# Fitting a minibinder to the strands and loops of a Nudix hydrolase

The site on this Nudix hydrolase domain-containing protein, from a Chitinophagaceae bacterium, posed a mixed chemical problem. Its strands and loops placed greasy isoleucines and leucines among arginines, lysines and acidic residues, so a binder had to cover nonpolar surface without stranding charges or backbone groups that water would otherwise satisfy.

Target sequence: MINQDGRILIRAGGGLVVNEKGEVLFMFRRGKWDLPKGKLDPGETLEACALREVTEETGVQKPELIKFLLITEHEYEERGLAIRKKTYWYLMKTNSHQPLVPQFEEDITELKWIGPDDYKIVQQNTYPGIIEVLKAGGIFY

Starting binder, 91 residues: LKNVEEIDFSKYTGDEIAEVLKKATVDQRLIALKLIMKQASPKQKKEVNKYQEELGPLIGQVFSDAAASDDDAPKKNGGFEFTFEVDEDNQ

Structure prediction before any mutation:
């Protein structure tokens, strides 16, 4: 018997953004380290969504999209509606010589280029899905 | 749009479901979504999903007035793309 009580699917795009020094762009949001991501706009491709969200949340301009990495998922309930959110992650490259502008309206209070020597602090205070993204990108793992 | 809470969406085409969602107020749309999730078959949901570009902003309004989950900050205006999840095995 196939379950007909499915969820509402919401898709999002996010970026694993790496600079020329091999550092990853992290943002500090609501007490945890995270990667830039956001919900897909109607009619938008997932690649365009990921690029747009990186720029909106971090100020990074025109990052180079390299490849798709993986989908992370989580389920939650909002207003009594059962939701599954799928985030499509893309490897992106940019340079370190540019201003970073945290999107304050999204509760982003800090942006930081994180290299291998600093990663332990991030690893101790991030989401399991972010660790999956880093592994898929071969970053710090 | 009257008595949205009494609609039996299992008797509607995907086109008719989409029209209900377009004509509904934000509060009615929340009620309709709950009923559609419980009543519509995978085939009906797949048909409604064809309207996702048109329906996305309207459905997004249902969530924009509530406190967001910890996962994402609220997206003001414009909504977001959404679909009803269907089982891949049903083709």
């Amino acid at each position: 018997m196939i379950n007909q009580d499915g969820r509402i699917l919401i898709r999002a795009g996010g970026g694993l953004v790496v600079n020329e020094k091999g550092e990853v762009l992290f943002m500090f949001r609501r007490g945890k380290w995270d990667l830039p991501k956001g919900k897909l706009d109607p009619g938008e491709t997932l690649e365009a969504c990921a690029l747009r969200e990186v720029t909106e949340e971090t100020g990074v301009q025109k990052p180079e999209l390299i490849k798709f990495l993986l989908i992370t998922e989580h389920e939650y309930e909002e207003r009594g509606l059962a939701i599954r959110k799928k985030t499509y992650w893309y490897l992106m490259k940019t340079n370190s010589h540019q201003p970073l502008v945290p999107q304050f309206e999204e509760d982003i209070t800090e942006l930081k280029w994180i290299g291998p020597d600093d990663y332990k602090i991030v690893q101790q205070n991030t989401y399991p899905g972010i660790i999956e993204v880093l592994k898929a990108g071969g970053i710090f793992y | 749009l009257k008595n949205v809470e009494e609609i039996d969406f299992s008797k509607y085409t995907g086109d008719e479901i989409a029209e209900v969602l377009k004509k509904a107020t934000v509060d009615q749309r929340l009620i309709a979504l709950k009923l559609i999730m419980k009543q519509a078959s995978p085939k009906q949901k797949k048909e409604v999903n064809k309207y996702q570009e048109e329906l996305g902003p309207l459905i997004g309004q249902v969530f924009s007035d509530a406190a967001a989950s910890d996962d994402d900050a609220p997206k003001k205006n414009g909504g977001f793309e959404f679909t009803f999840e269907v089982d891949e095995d049903n083709q």

All structures and outcomes here were computed rather than measured, and real binding may differ. Each mutant was made from the best design so far, called the baseline, and compared with it. Mutations always refer to the binder.

## The third helix and the long tail

Phe63→Tyr/Asp71→Leu was a predicted regression from the baseline. On the binder's third helix, Tyr63 kept the phenylalanine's contacts with target Glu78, Leu81 and Ile83. In the tail, Asp71 had hydrogen-bonded to target Arg29 and His74 and formed a salt bridge with Lys85, whereas leucine merely rested against target Lys39, Tyr76 and Lys85. Losing those polar bonds may have been costly, although the new hydroxyl could also have contributed.

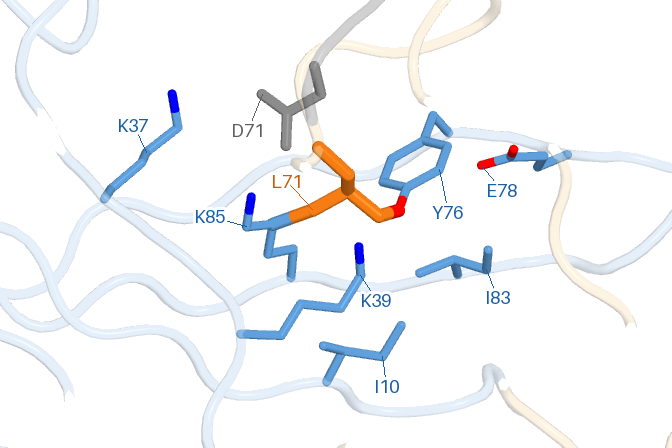
Asp71→Leu near target Lys39, Tyr76 and Lys85, with the old side chain gray, the new one orange and target residues blue. These views use one predicted model apiece and draw its polar contacts as dashes; the text goes by what most predictions agree on, which may be fewer bonds.

Pro42→Asp/Glu85→Lys made the binder a worse partner in the prediction. Binder position 42 had no steady contact either way. Glu85, however, had paired its backbone with target Arg7 and its charge with target Arg84. Lysine lost both and only grazed target Asn3, and the pose shifted. Placing a positive charge beside arginines was the likeliest cause.

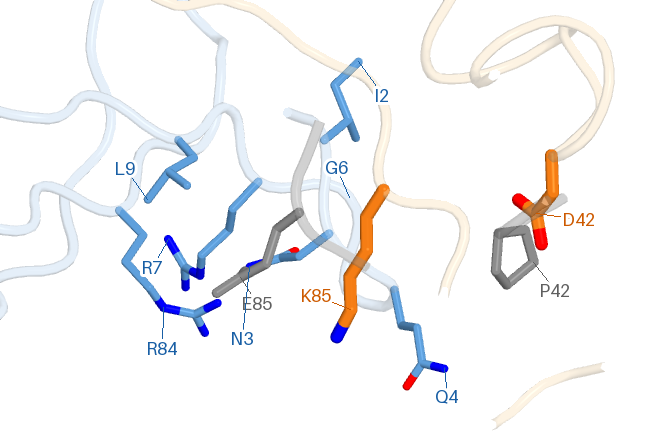
Glu85→Lys and Pro42→Asp, with target Asn3, Arg7 and Arg84.

With Gln52→Tyr/Phe80→Tyr/Glu81→Asp, the binder was expected to bind more tightly, and this became the baseline. Tyr52, on the third helix, brushed target Gly43, where glutamine had made no steady contact. Tyr80 stayed against target Lys39 but left Ile10, which binder Phe82 picked up. Asp81 preserved the salt bridge to target Arg11 and the backbone pairing with Leu40. The shorter acid may have let the tail settle better, but no mutation could be credited alone.

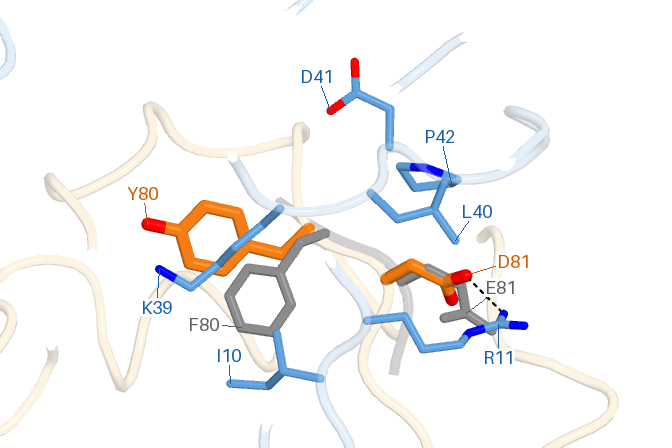
Glu81→Asp and Phe80→Tyr, with target Ile10, Arg11, Lys39 and Leu40.

## The helical bundle

Ala18→Phe/Lys38→Arg was a predicted improvement on the baseline, and both mutations were carried forward. Position 18, on the first helix, made no steady target contact before or after. On the second helix, Arg38 just reached target Asp5, a suitable partner by charge that lysine had not engaged. Binder Ile59 also met target Ile8 and binder Asp81 met target Pro42, while binder Phe84 left Ile8. These small rearrangements did not clearly explain the gain.

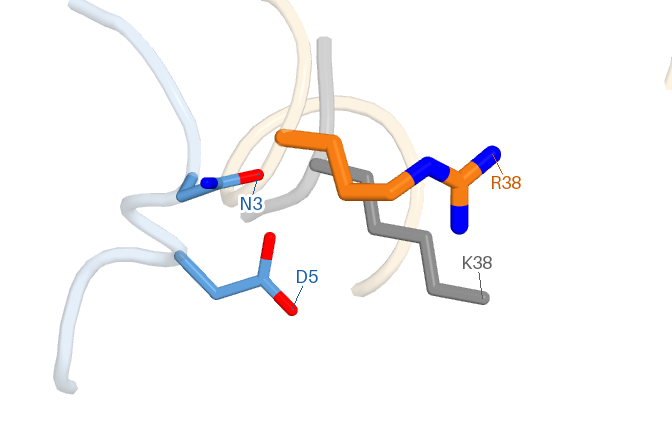
Lys38→Arg beside target Asn3 and Asp5.

Leu33→Phe/Ile59→Leu/Ser69→Lys made modelled binding far worse. Binder Leu33 had sat against target Leu81, but the larger phenylalanine hardly reached it. Leu59 still covered target Ile8, and Lys69 skimmed target Tyr76 and Glu77, where serine had lacked a steady partner. A poorly fitting ring at 33 was plausible, though the contacts accounted for little of so large a loss.

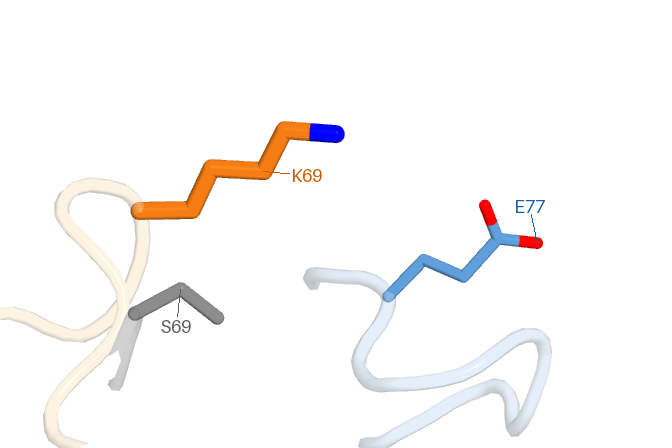
Ser69→Lys near target Glu77, with the old binder overlaid on the new pose.

## The tail and its helical neighbors

With Ser69→Leu/Phe82→Met/Phe84→Tyr, the binder was expected to bind much less tightly. Phe82 had lain across target Ile8, Ile10 and Lys39, and Phe84 had grazed target Arg7. Neither replacement held a steady contact, and the binder adopted a different pose, with the previously free position 69 brushing target Asp34. The combination seemed to unseat the tail, but the responsible mutation could not be identified.

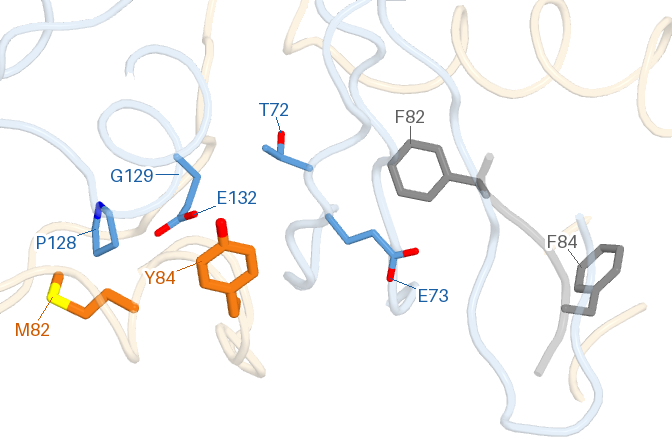
Phe82→Met and Phe84→Tyr near target Thr72, Glu73 and Pro128, with the old binder overlaid on the new pose.

Val62→Lys/Lys75→Tyr was a large predicted regression. Binder position 62 kept its backbone hydrogen bond to target Arg79, and position 75 had no steady partner in either form. Binder Asp81 slipped off target Pro42. Lysine might have been unwelcome so near an arginine, or might have disturbed its own helix, but the contacts left the result unexplained.

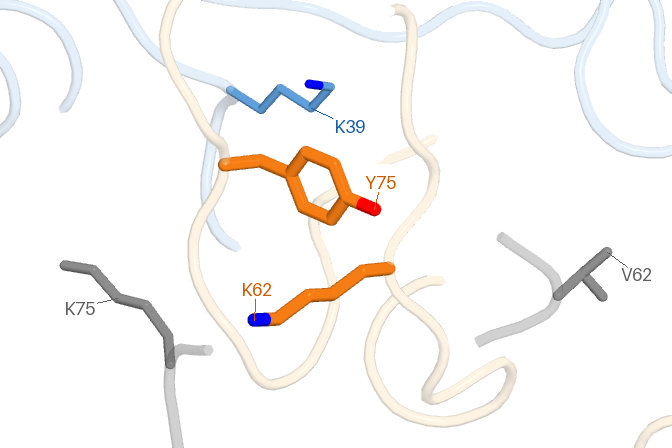
Val62→Lys and Lys75→Tyr, with target Lys39 and the old binder overlaid on the new pose.

## Around the target's N-terminal loop and strand

Met37→Tyr/Lys75→Leu/Glu85→Ala left the binder far worse in the prediction. Met37, on the second helix, had paired its backbone with target Gly6 and nestled against Gly6, Arg7 and Ile8. Tyrosine lost that hydrogen bond and exchanged Ile8 for target Ala82. Ala85 retained backbone bonding but could not form the salt bridge to target Arg84. Leu75 gained contact with target Lys39, apparently too little to offset a bulky ring and a missing acid.

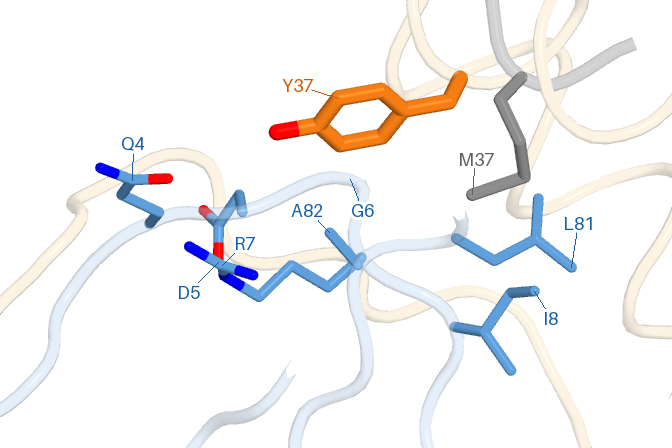
Met37→Tyr among target Gly6, Arg7, Ile8 and Ala82.

With Met37→Leu/Glu53→Leu, tighter binding was expected, and the pair entered the baseline. Leu37 reproduced methionine's contacts, including the backbone bond to target Gly6. On the third helix, Glu53 had only skimmed target Pro42, whereas Leu53 settled against it. A proline ring offers nonpolar surface, which plausibly suited leucine better than a carboxylate, although the two mutations were not separated.

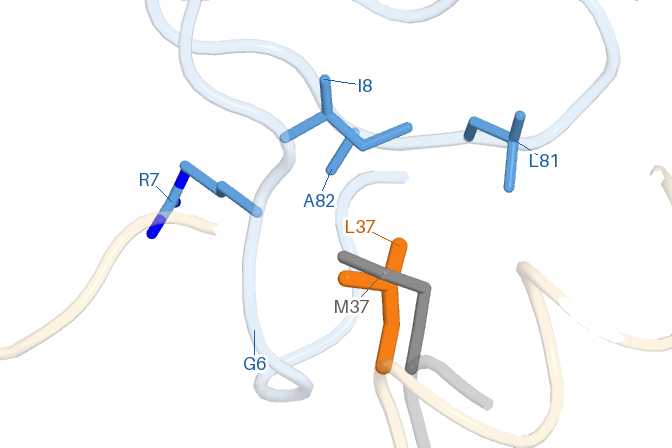
Met37→Leu among target Gly6, Arg7 and Ile8.

## The hydrophobic patches under the helices

Phe63→Arg/Asp72→His/Gly78→Leu was a predicted step down from the baseline. Arg63 gained a salt bridge with target Glu78, but abandoned target Leu81 and Ile83 and brought its charge close to Lys39. His72 lost the aspartate's salt bridge to that same lysine, while binder position 78 remained out of contact. The new ion pair probably could not repay the lost hydrophobic cover and the poorer charge balance.

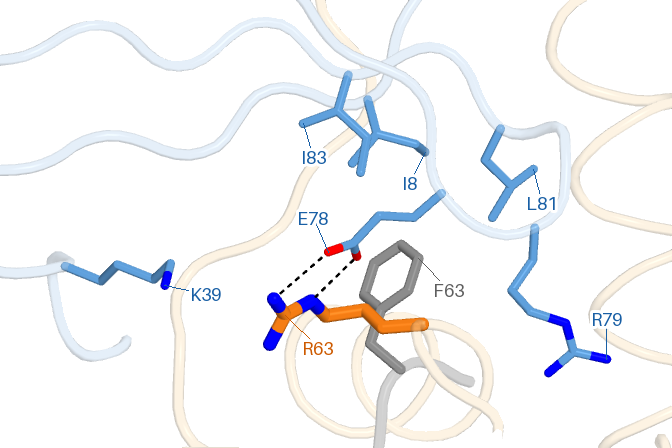
Phe63→Arg with target Lys39, Glu78, Leu81 and Ile83.

Leu37→Asp/Leu53→Met/Phe63→Met weakened modelled binding. Both methionines kept their predecessors' partners, target Pro42 for position 53 and target Glu78, Leu81 and Ile83 for position 63. Asp37 hydrogen-bonded to the backbone of target Gly6 and Arg7, but gave up leucine's packing against Arg7 and Ile8. Together with the tyrosine mutant, this suggested that position 37 suited a medium-sized aliphatic side chain.

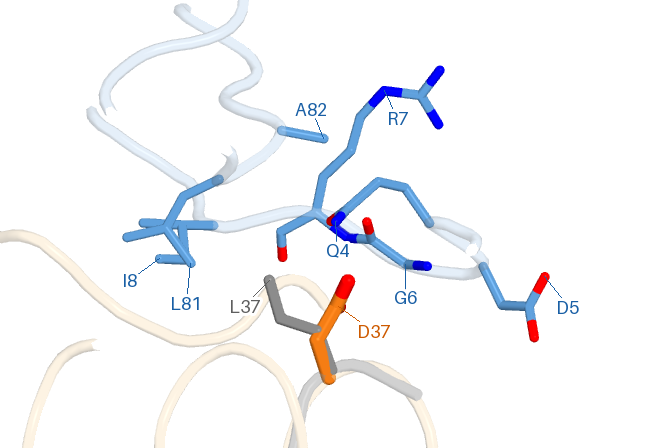
Leu37→Asp beside target Gly6, Arg7 and Ile8.

## Along the paired backbone

With Phe82→Met/Thr83→Ser, the binder was expected to bind about as tightly, so the baseline stayed. Met82 held target Ile10 but released Ile8, which binder Phe84 then covered. Ser83 kept threonine's backbone pairing with target Leu9. Methionine was therefore tolerable at 82 in this setting, and seemed unlikely to be the sole cause of the earlier change of pose.

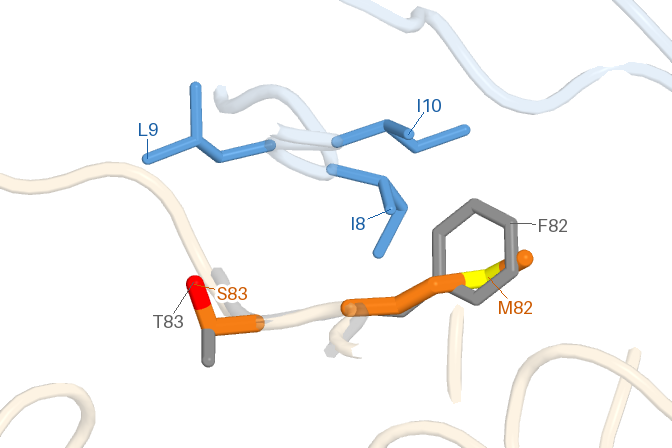
Phe82→Met and Thr83→Ser along target Ile8, Leu9 and Ile10.

Arg38→Thr/Thr83→Leu was a regression in the prediction. Thr38 still touched target Asp5, and Leu83 still paired its backbone with target Leu9, so the contacts revealed little. Removing a positive charge near an aspartate could have hurt, as could replacing a small hydroxyl-bearing residue with a bulkier, greasy one.

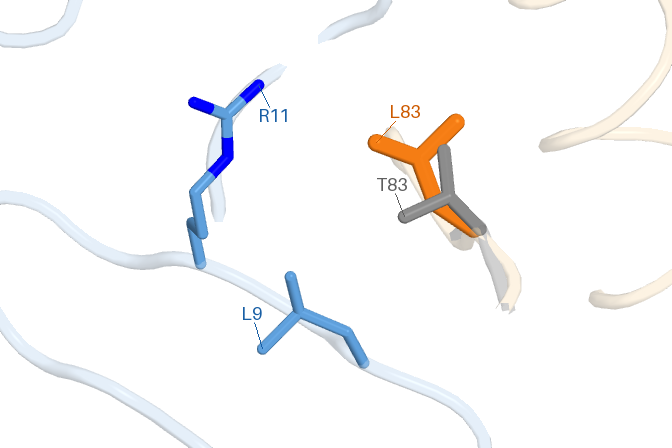
Thr83→Leu near target Leu9 and Arg11.

Tyr52→Phe/Phe82→Asn made predicted binding much worse. Asn82 lost the phenylalanine's hold on target Ile8 and Ile10, and the binder took a different pose. Position 52 moved from the fringe of target Pro42 and Gly43 onto Met1 and Arg11. A small polar amide is a poor cover for isoleucines, which made position 82 the stronger suspect.

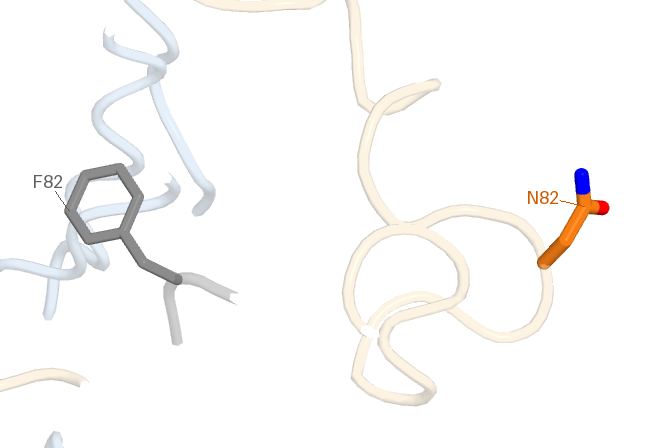
Phe82→Asn, with the old binder overlaid on the new pose and no target residue near enough to draw.

With Arg38→Lys/Tyr80→Phe, the binder was expected to bind less tightly. Both mutations restored starting residues. Lys38 remained against target Asp5 and Phe80 against target Lys39, while binder Asp81 lost touch with target Pro42. At least one of Arg38 and Tyr80 thus appeared useful, though the contacts did not show which or why.

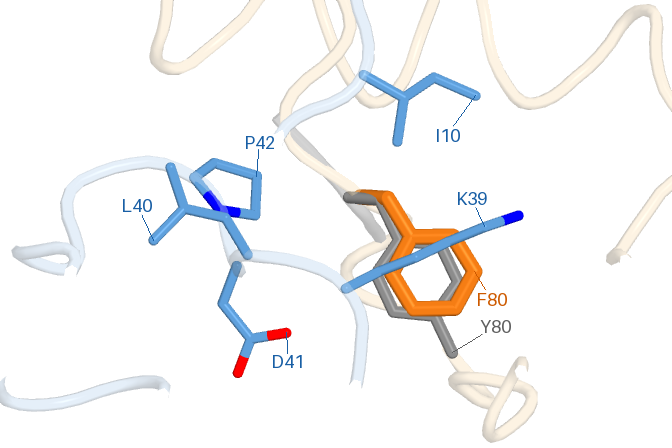
Tyr80→Phe with target Ile10, Lys39 and Pro42.

Lys45→Leu/Thr83→Leu was a predicted loss relative to the baseline. On the third helix, Leu45 gave up lysine's faint contact with target Gly6. Leu83 again kept the backbone pairing with target Leu9, while binder Lys34 lost its hydrogen bond to the backbone of target Arg79. Leucine at 83 had now accompanied a loss twice, which was suggestive, but it was never tested alone.

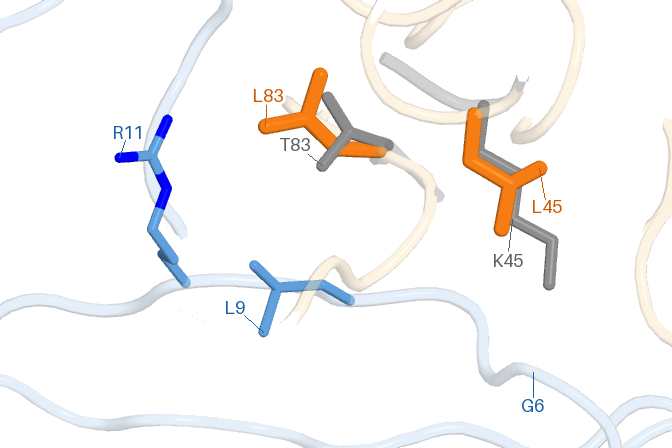
Thr83→Leu and Lys45→Leu, with target Gly6, Leu9 and Arg11.

Asp71→Pro/Phe82→Tyr made no appreciable difference to modelled binding, and neither mutation was kept. By this stage binder Asp71 only grazed target Tyr76, so proline, with no steady contact, had little to lose. Tyr82 preserved the packing against target Ile8 and Ile10 and added a hydrogen bond to Lys39. Covering the isoleucines seemed to matter more than the extra bond.

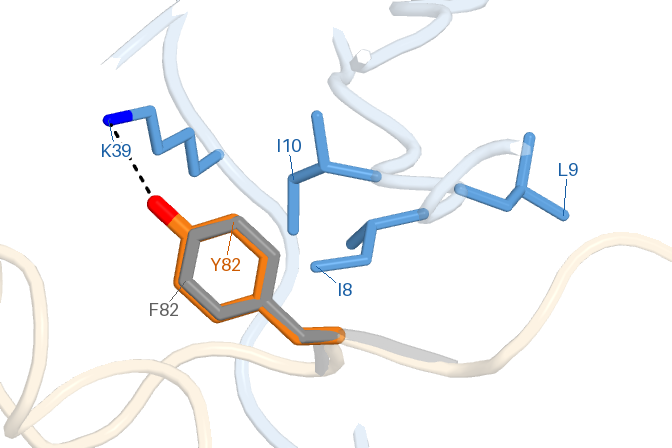
Phe82→Tyr with target Ile8, Ile10 and Lys39.

## The helix contacts with leucine and proline

With Leu33→Asn/Leu53→Val, weaker binding was expected. Asn33 still touched target Leu81, but offered it a polar amide in place of hydrocarbon. The shorter Val53 only brushed target Pro42 and Gly43, and binder Asp81 also lost contact with that proline. Either mutation could have thinned the nonpolar packing.

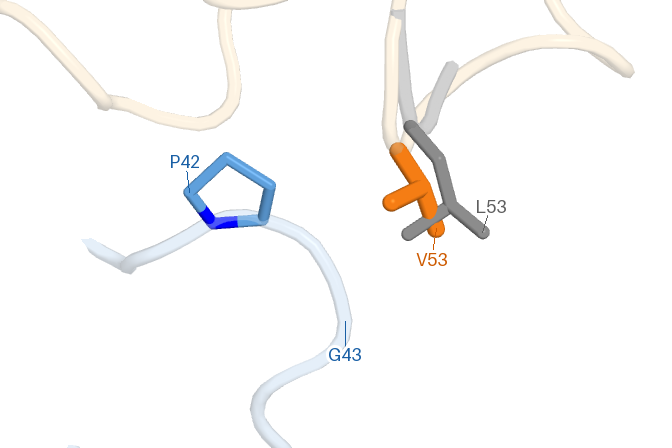
Leu53→Val beside target Pro42 and Gly43.

## The whole interface

The best design carried Ala18→Phe/Met37→Leu/Lys38→Arg/Gln52→Tyr/Glu53→Leu/Phe80→Tyr/Glu81→Asp. It was predicted to bind far better than the starting binder, with a confidently modelled interface.

Final binder: LKNVEEIDFSKYTGDEIFEVLKKATVDQRLIALKLILRQASPKQKKEVNKYYLELGPLIGQVFSDAAASDDDAPKKNGGYDFTFEVDEDNQ

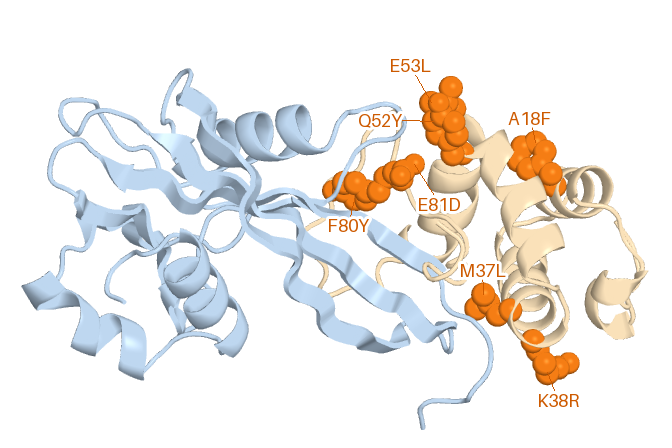
The final complex, with the target pale blue, the binder pale orange and side chains that differ from the start shown as orange spheres.

The predictions favored a tail that paired its backbone with target Arg7, Leu9 and Leu40 through binder positions 85, 83 and 81. Its side chains matched their surroundings: acids at 81, 85 and 72 faced target Arg11, Arg84 and Lys39, and Tyr80 lay against Lys39. Position 82 favored a sizeable hydrophobic residue over target Ile8 and Ile10, with phenylalanine, tyrosine and, in one setting, methionine all serving. Threonine or serine suited position 83.

On the helices, the predictions favored leucine at 33 against target Leu81, at 37 against target Gly6 through Ile8, and at 53 against target Pro42. Binder Phe63 covered target Leu81 and Ile83, and binder Arg38 sat beside target Asp5.

They disfavored mutants that put small polar or charged groups on the hydrophobic patches, rings at 33 or 37, or leucine at 83, and those that removed the acid at 85. Because mutations always came in groups, each of these preferences remained an inference.